# A minibinder interface on a chemoreceptor zinc-binding domain

The binder covers a largely helical surface of a chemoreceptor zinc-binding domain-containing protein from Pseudomonadota, where prolines, alanines, leucines and tyrosines lie among charged side chains. All structures and outcomes here are computed rather than measured, so every statement about binding is a prediction.

Target sequence: MQFLRRVLGSHRASSAAPPLALYDSAAAPDSRPADTLLAALDIDAAINAHERWKDRLMDYLEGRTTVGLDPAQVRRADQSALGRWLHGVGGELLGDQPAYPLLVARYQYFHEQAATLVELAQQGEWDRAVQVLNGGYRYGSSQVVLLLKELKRGLA

Starting minibinder, 77 residues: SYKAFLEKLKDPKVKKVVRELAEKKLKEFGEIDPKIIYEIEQEVEEKLGLKGLSINEQGALYVAIKKIVSEFLKENQ

In silico complex, binder last:
């Protein structure tokens, strides 16, 4: 996965990397809590940014990129587009909701699982990597998306 | 209802179950990190028969568990 390294100096072609890199989430940084329609669109963009982040991780794991990943960077749940949104405008939008602390916790869990997945893949521990991919990684991602969708529904 | 659920979380049984789980996890792993908090959440739900929680109820449960574990860790540090 190349999100951080692409932003910091990788010469990966923009067509090979998603146009919505960690620092370029078009919907997340500028959202306002005062407009319900704008807020709903912002949550959709956050979900899409998360899905694209996962796509890039899979590209790395399947050998479609040649630049290595640092598992410590992958573990950081506050550097991704969704992570920055959660701790910025998303936190202003959703921070009073009882489910918000859970959403933050599940996103942190997801990033810990993603980092473990990358570590195991780099160590050649493929059976264990697949167990994480199909276990905690998948579960953590599903919980994040579920919580975002339910929080979006609560705005209506 | 959500308010009724909050009252359930005040039951001393909740604190007792959470503290017992925290003690076991701390003894086994030497720390309680976010993955272990998640395990405690699941075990609490199972032990207390909590099913079909809304996301707000799940959020309230998580916050209660986190508070109890934090207090437990301060007492055992």
């Amino acid at each position: 996965m190349q999100f951080l390294r692409r932003v910091l100096g990788s010469h990966r072609a923009s067509s090979a990397a998603p146009p919505l890199a960690l620092y370029d989430s078009a919907a997340a940084p500028d959202s306002r809590p005062a407009d319900t329609l704008l807020a709903a669109l912002d949550i959709d963009a956050a979900i899409n940014a998360h899905e694209r982040w996962k796509d890039r991780l899979m590209d790395y794991l399947e050998g479609r990129t040649t630049v290595g990943l640092d598992p410590a960077q992958v573990r950081r749940a506050d550097q991704s587009a969704l992570g920055r949104w959660l701790h910025g405008v998303g936190g202003e939008l959703l921070g009073d909701q009882p489910a918000y602390p859970l959403l933050v916790a599940r996103y942190q869990y997801f990033h810990e699982q993603a980092a473990t997945l990358v570590e195991l893949a780099q160590q050649g521990e493929w059976d264990r990597a697949v167990q994480v991919l199909n276990g905690g990684y998948r579960y953590g991602s599903s919980q994040v998306v579920l919580l975002l969708k339910e929080l979006k529904r609560g705005l209506a | 209802s959500y308010k009724a659920f909050l009252e359930k979380l005040k039951d001393p049984k909740v604190k007792k179950v959470v503290r017992e789980l925290a003690e076991k996890k701390l003894k086994e792993f030497g720390e309680i990190d976010p993955k272990i908090i998640y395990e405690i959440e699941q075990e609490v739900e199972e032990k207390l028969g909590l099913k079909g929680l809304s996301i707000n109820e799940q959020g309230a449960l998580y916050v209660a568990i986190k508070k109890i574990v934090s207090e437990f860790l301060k007492e055992n540090q």

Binder helix 3 lies against target R106, Y109, E112 and Y139. Binder helix 4 covers the mostly nonpolar stretch from target P98 to A105 and reaches target L147, E150 and L151. Each round mutates the best design so far and is judged against it.

## The contact faces of helices 3 and 4

In round 1, Y38W is a large improvement in predicted binding over the starting design. The helix 3 tyrosine rests against target R106 and Y139 and hydrogen bonds to the latter. Tryptophan gives up that bond but keeps both neighbours and extends to target Y109 and Q143. Its broader ring probably covers this aromatic patch more fully. W38 is carried forward.

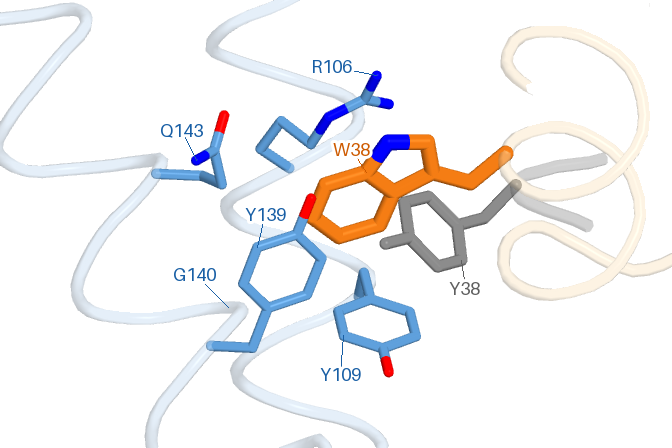
Y38W beside target R106, Y109, Y139 and Q143, with the old side chain gray, the new one orange and target residues blue. Each close-up shows one of several predicted models, with close polar atoms joined by dashes; the description keeps to bonds found in a majority of the models.

With E41P/N56D/Y62E in round 2, predicted binding drops sharply. Beforehand, binder E41 forms a salt bridge with target R106, N56 touches target P98 and hydrogen bonds to the A99 backbone, and Y62 covers target P101, L102 and A105. The variant cannot be placed reliably and is discarded. Proline may disrupt helix 3, and the new carboxylates may suit a nonpolar surface poorly, but these effects cannot be separated.

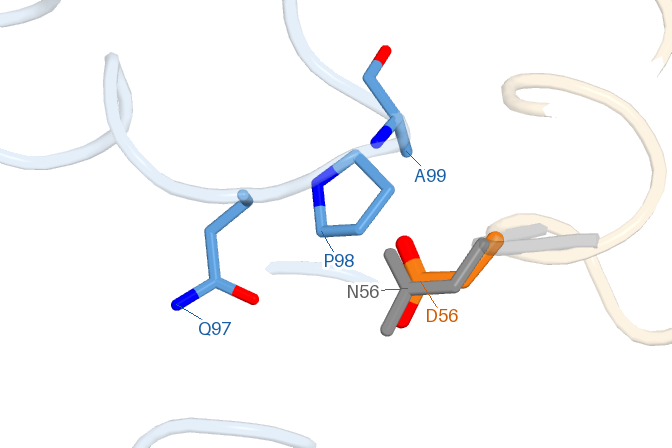
N56D near target Q97, P98 and A99, with the variant laid onto the earlier design's pose.

The predicted effect of P34A, in round 3, is positive. The helix 3 proline leans on target E112, whereas alanine settles against target Q108 and Y109 and hydrogen bonds to E112 through its backbone. Proline lacks an amide hydrogen, so supplying one plausibly explains the gain. Binder D33 also meets target E112, while I55 leaves target L151 and N56 loses its bond to target A99. A34 is kept.

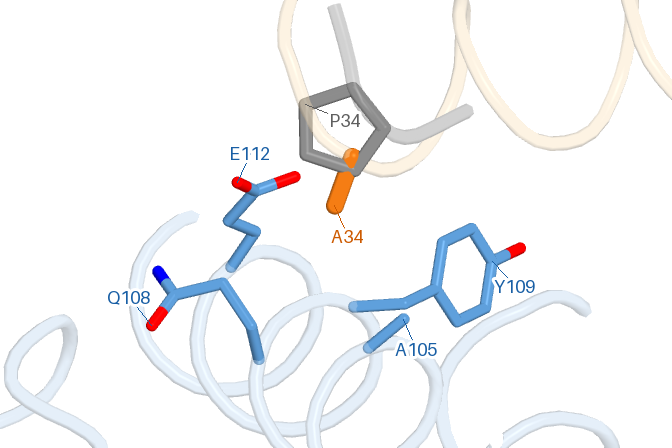
P34A beside target A105, Q108, Y109 and E112.

Following A34F in round 4, the binder is expected to bind more weakly. Phenylalanine retains target Q108 and Y109 and adds A105, but target E112 loses both the backbone hydrogen bond and its contact with binder D33. The ring may push this end of the helix out of position, and alanine stays.

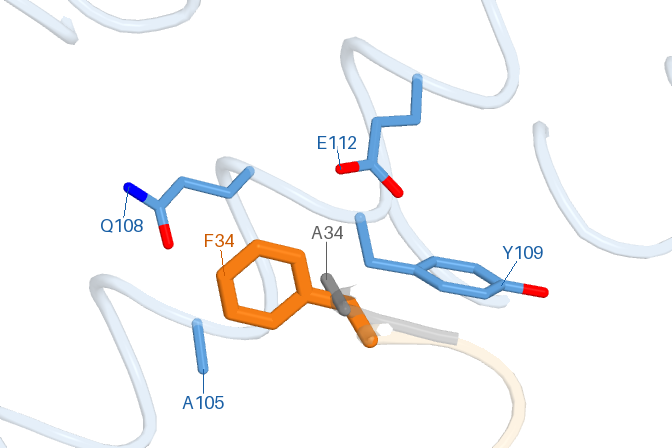
A34F beside target A105, Q108, Y109 and E112.

In round 5, A34F/W38L/N56K is a large step backward in modelled binding. Binder F34 again lacks the backbone bond, and L38 reaches only target A105, abandoning the patch that tryptophan covers. Binder K56 adds a contact with target E150 and K35 gains a salt bridge with target E112, evidently without compensating. Losing the tryptophan is a likely cost, though it is not isolated here. None of these mutations is kept.

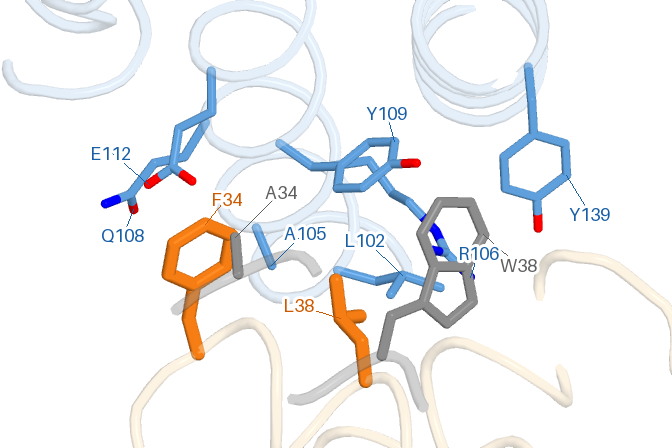
A34F/W38L among target A105, R106, Y109, E112 and Y139.

Given E41Y/N56Y/V63Y in round 6, computed binding falls steeply. The tyrosines replace the binder's salt-bridge partner for target R106 and two smaller residues resting on target P98 and P101. No dependable arrangement of the complex emerges, so lost charge pairing and crowding remain conjectures. The variant is set aside.

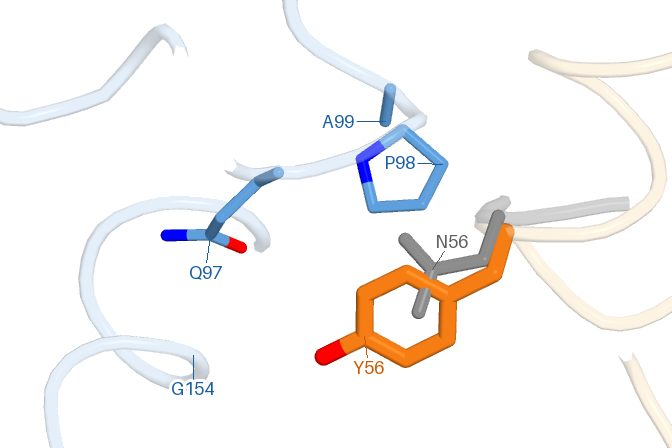
N56Y near target Q97, P98, A99 and G154, with the variant superimposed on the earlier design's pose.

The effect of I55F on predicted binding, in round 7, is about neutral. On helix 4, isoleucine touches target A99 and E150, while phenylalanine touches target L147 and E150. One hydrophobic contact appears to substitute for another, and I55 is retained.

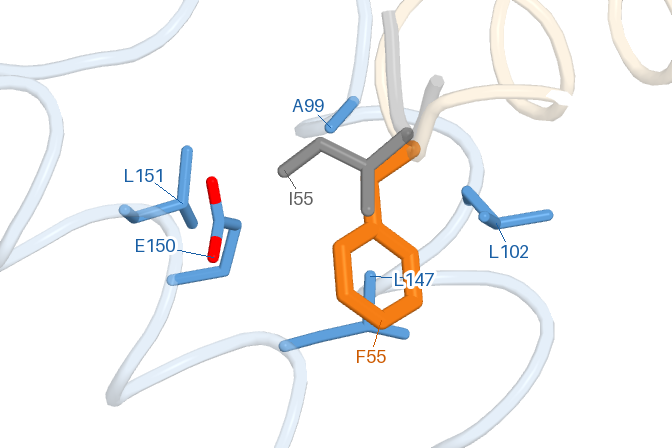
I55F among target A99, L102, L147, E150 and L151.

After A34E in round 8, the binder is predicted to hold the target more weakly. Glutamate only grazes target A105 and Q108, giving up alanine's packing and its backbone bond to target E112. A longer, acidic side chain probably fits badly so near that glutamate. Binder I55 and N56 recover earlier contacts, but the mutation is not adopted.

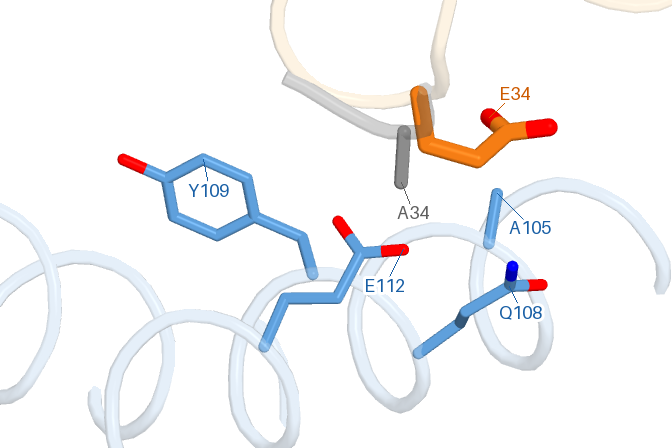
A34E beside target A105, Q108, Y109 and E112.

## Helix 4 and the target's prolines and leucines

In round 9, N56W is a major setback for predicted binding. Both asparagine and tryptophan lie against target P98, so the contacts do not explain the loss. The position may have little room for a large ring, or may favor a small polar group. N56 stays.

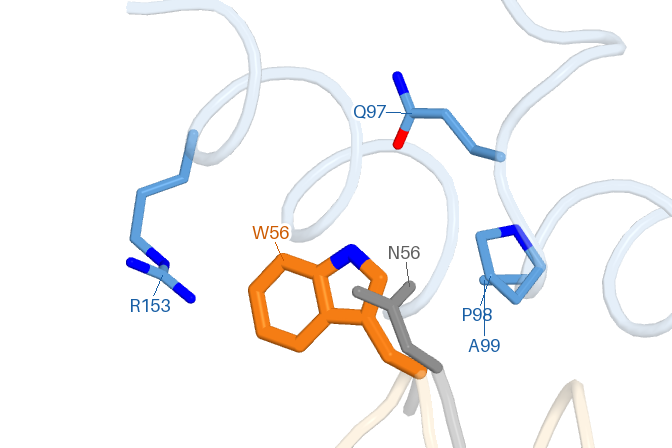
N56W near target Q97, P98, A99 and R153.

With G59Y in round 10, modelled binding drops a long way. Glycine only skims target P98, A99 and L102, whereas tyrosine presses against P98, P101 and L102. Elsewhere, however, binder Y2, A34 and Y62 lose target P98, Y109 and P101, respectively. This suggests that the ring wedges apart surfaces that otherwise sit close together, and it is rejected.

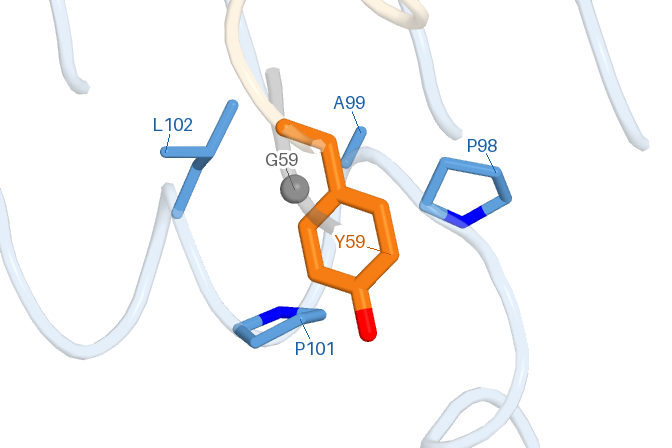
G59Y facing target P98, A99, P101 and L102.

The computed effect of E45R/G59A/Y62H, in round 11, is positive. Binder A59 now rests on target L102, and H62 keeps target L102 and A105 while releasing P101. Position 45, on helix 3, makes no lasting target contact with either side chain. Farther away, binder D33 gains a salt bridge with target R75 and W38 a hydrogen bond to target Y139, although Y2, W38 and I55 part from target P98, Q143 and A99, respectively. Alanine may fill a small gap and steady the helix, but no single mutation can take the credit. All three are carried forward.

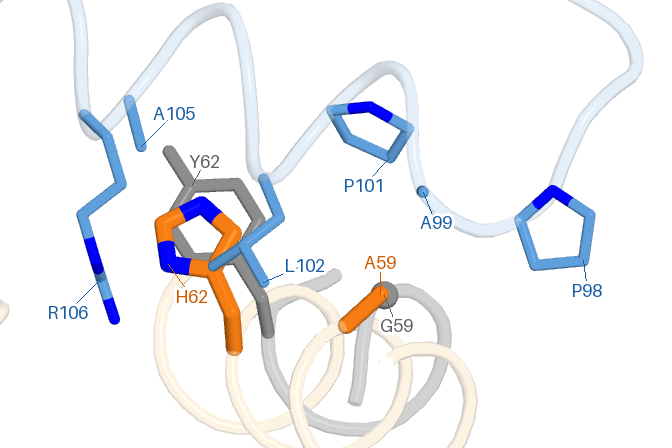
G59A/Y62H facing target P98, P101, L102 and A105.

Following I55M in round 12, the binder is expected to bind much more weakly. Methionine keeps isoleucine's current partners, target L146 and E150, and adds L147. Across the interface, binder W38 loses both its packing and its hydrogen bond with target Y139 and touches Q143 instead. The local contacts do not account for the loss, which may reflect a shift in how the binder sits. I55 remains.

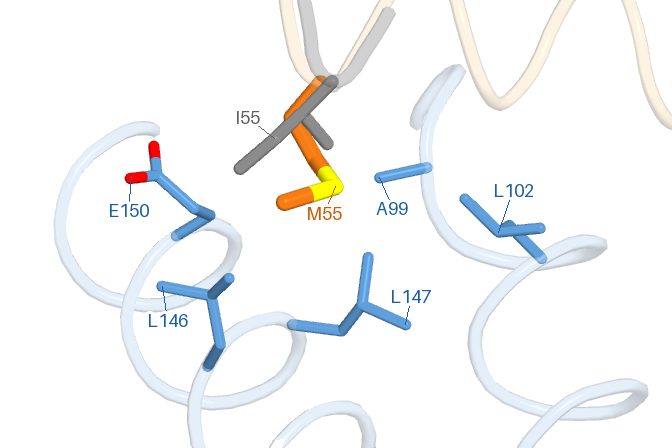
I55M among target A99, L102, L146, L147 and E150.

## The loop and the start of helix 3

In terms of predicted binding, E31V in round 13 is neither a clear gain nor a clear loss. This loop glutamate only brushes target R75, and valine has no persistent partner, so the position seems to contribute little. The mutation is not kept.

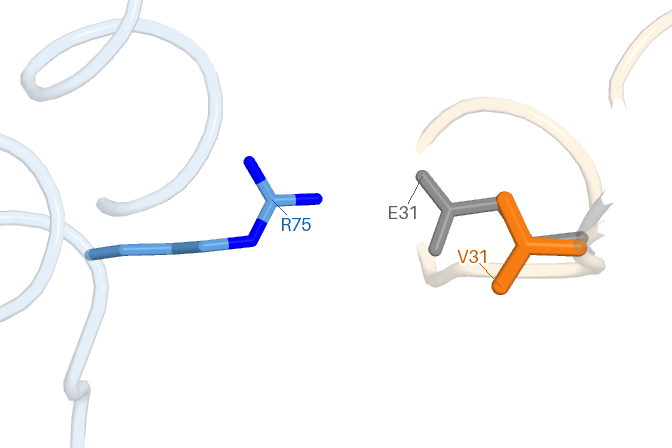
E31V near target R75.

Given D33N in round 14, computed binding stays roughly level. Aspartate forms a salt bridge with target R75 but also sits near the like charge of target E112. Asparagine still touches E112 while removing both the attraction and the repulsion, which may approximately cancel. D33 is retained.

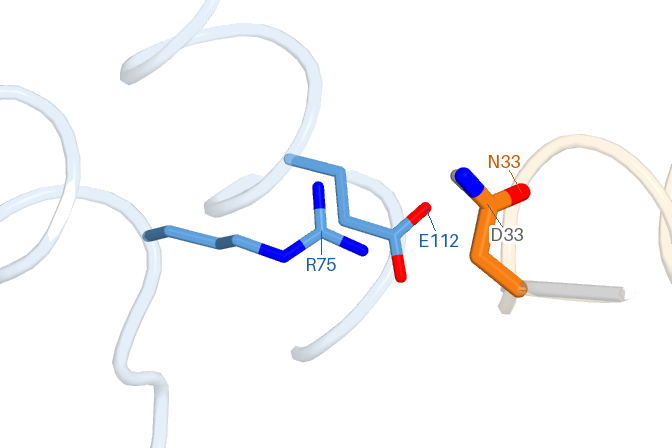
D33N near target R75 and E112.

The predicted effect of A34H, in round 15, is strongly negative. Alanine fits against target Q108 and Y109 with its backbone bonded to E112, whereas the histidine variant yields no trustworthy placement from which to read contacts. Together with the phenylalanine and glutamate results, this suggests a site with little spare room. A34 stays.

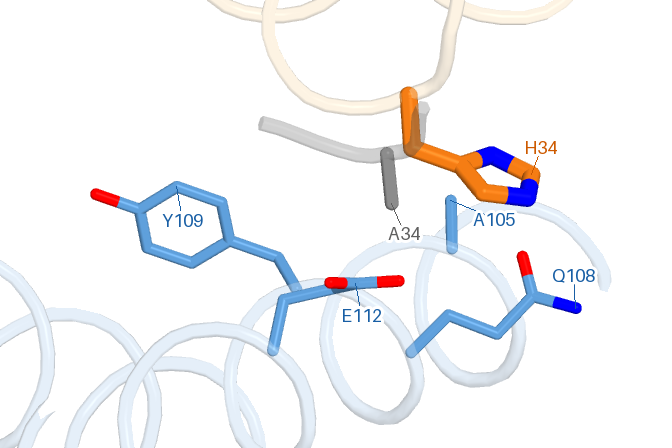
A34H beside target A105, Q108, Y109 and E112.

## The patch around target P101 and L102

After I37V/H62L/V63I in round 16, the binder is predicted to bind far more weakly. Binder position 37 has no stable target contact before or after, L62 meets target L102 and A105 as histidine does, and I63 makes only glancing contact with target P101, where valine sits closely. Binder I55, Q58 and A59 even gain contacts with target A99, L102 and P98, respectively. The contacts hardly explain so large a loss, and no one mutation can be blamed. The set is discarded.

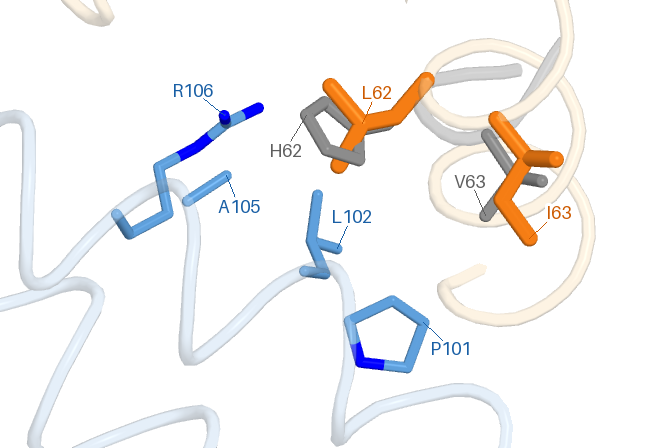
H62L/V63I facing target P101, L102, A105 and R106.

## The whole interface

The best design overall comes from round 11. It carries P34A/Y38W/E45R/G59A/Y62H and is predicted to bind far better than the starting design.

Final sequence: SYKAFLEKLKDPKVKKVVRELAEKKLKEFGEIDAKIIWEIEQEVREKLGLKGLSINEQAALHVAIKKIVSEFLKENQ

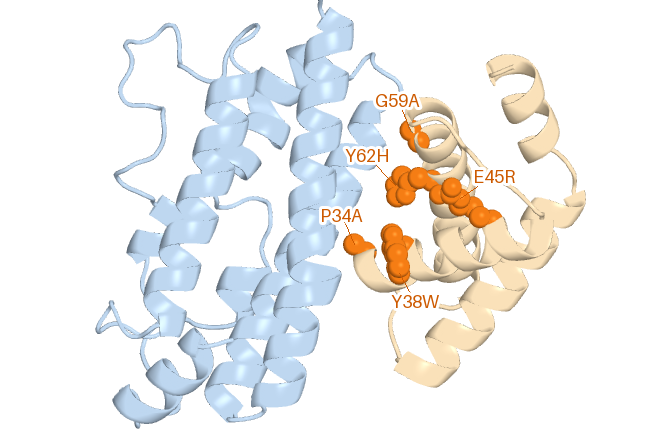
The final complex, with the target pale blue, the binder pale orange and side chains that differ from the start shown as orange spheres.

On binder helix 3, the predictions favor tryptophan at 38, spread over target R106, Y109 and Y139, and alanine at 34, small enough to let its backbone amide reach target E112. These preferences have the most direct support: tyrosine does much less well at 38, and proline, phenylalanine, glutamate and histidine all trail alanine at 34. Binder E41 pairs with target R106, although its contribution is never tested alone.

On binder helix 4, the favored design places compact residues against the target's nonpolar stretch: N56 on target P98, A59 on target L102 and V63 on target P101. Binder H62 covers target L102 and A105 but, like A59, is supported only as part of a combination. Position 55 accepts isoleucine or phenylalanine, and the binder's loop tolerates losing the charge at either 31 or 33. The predictions argue against methionine at 55 and large rings at 34, 56 and 59, even where the new side chain itself touches more of the target.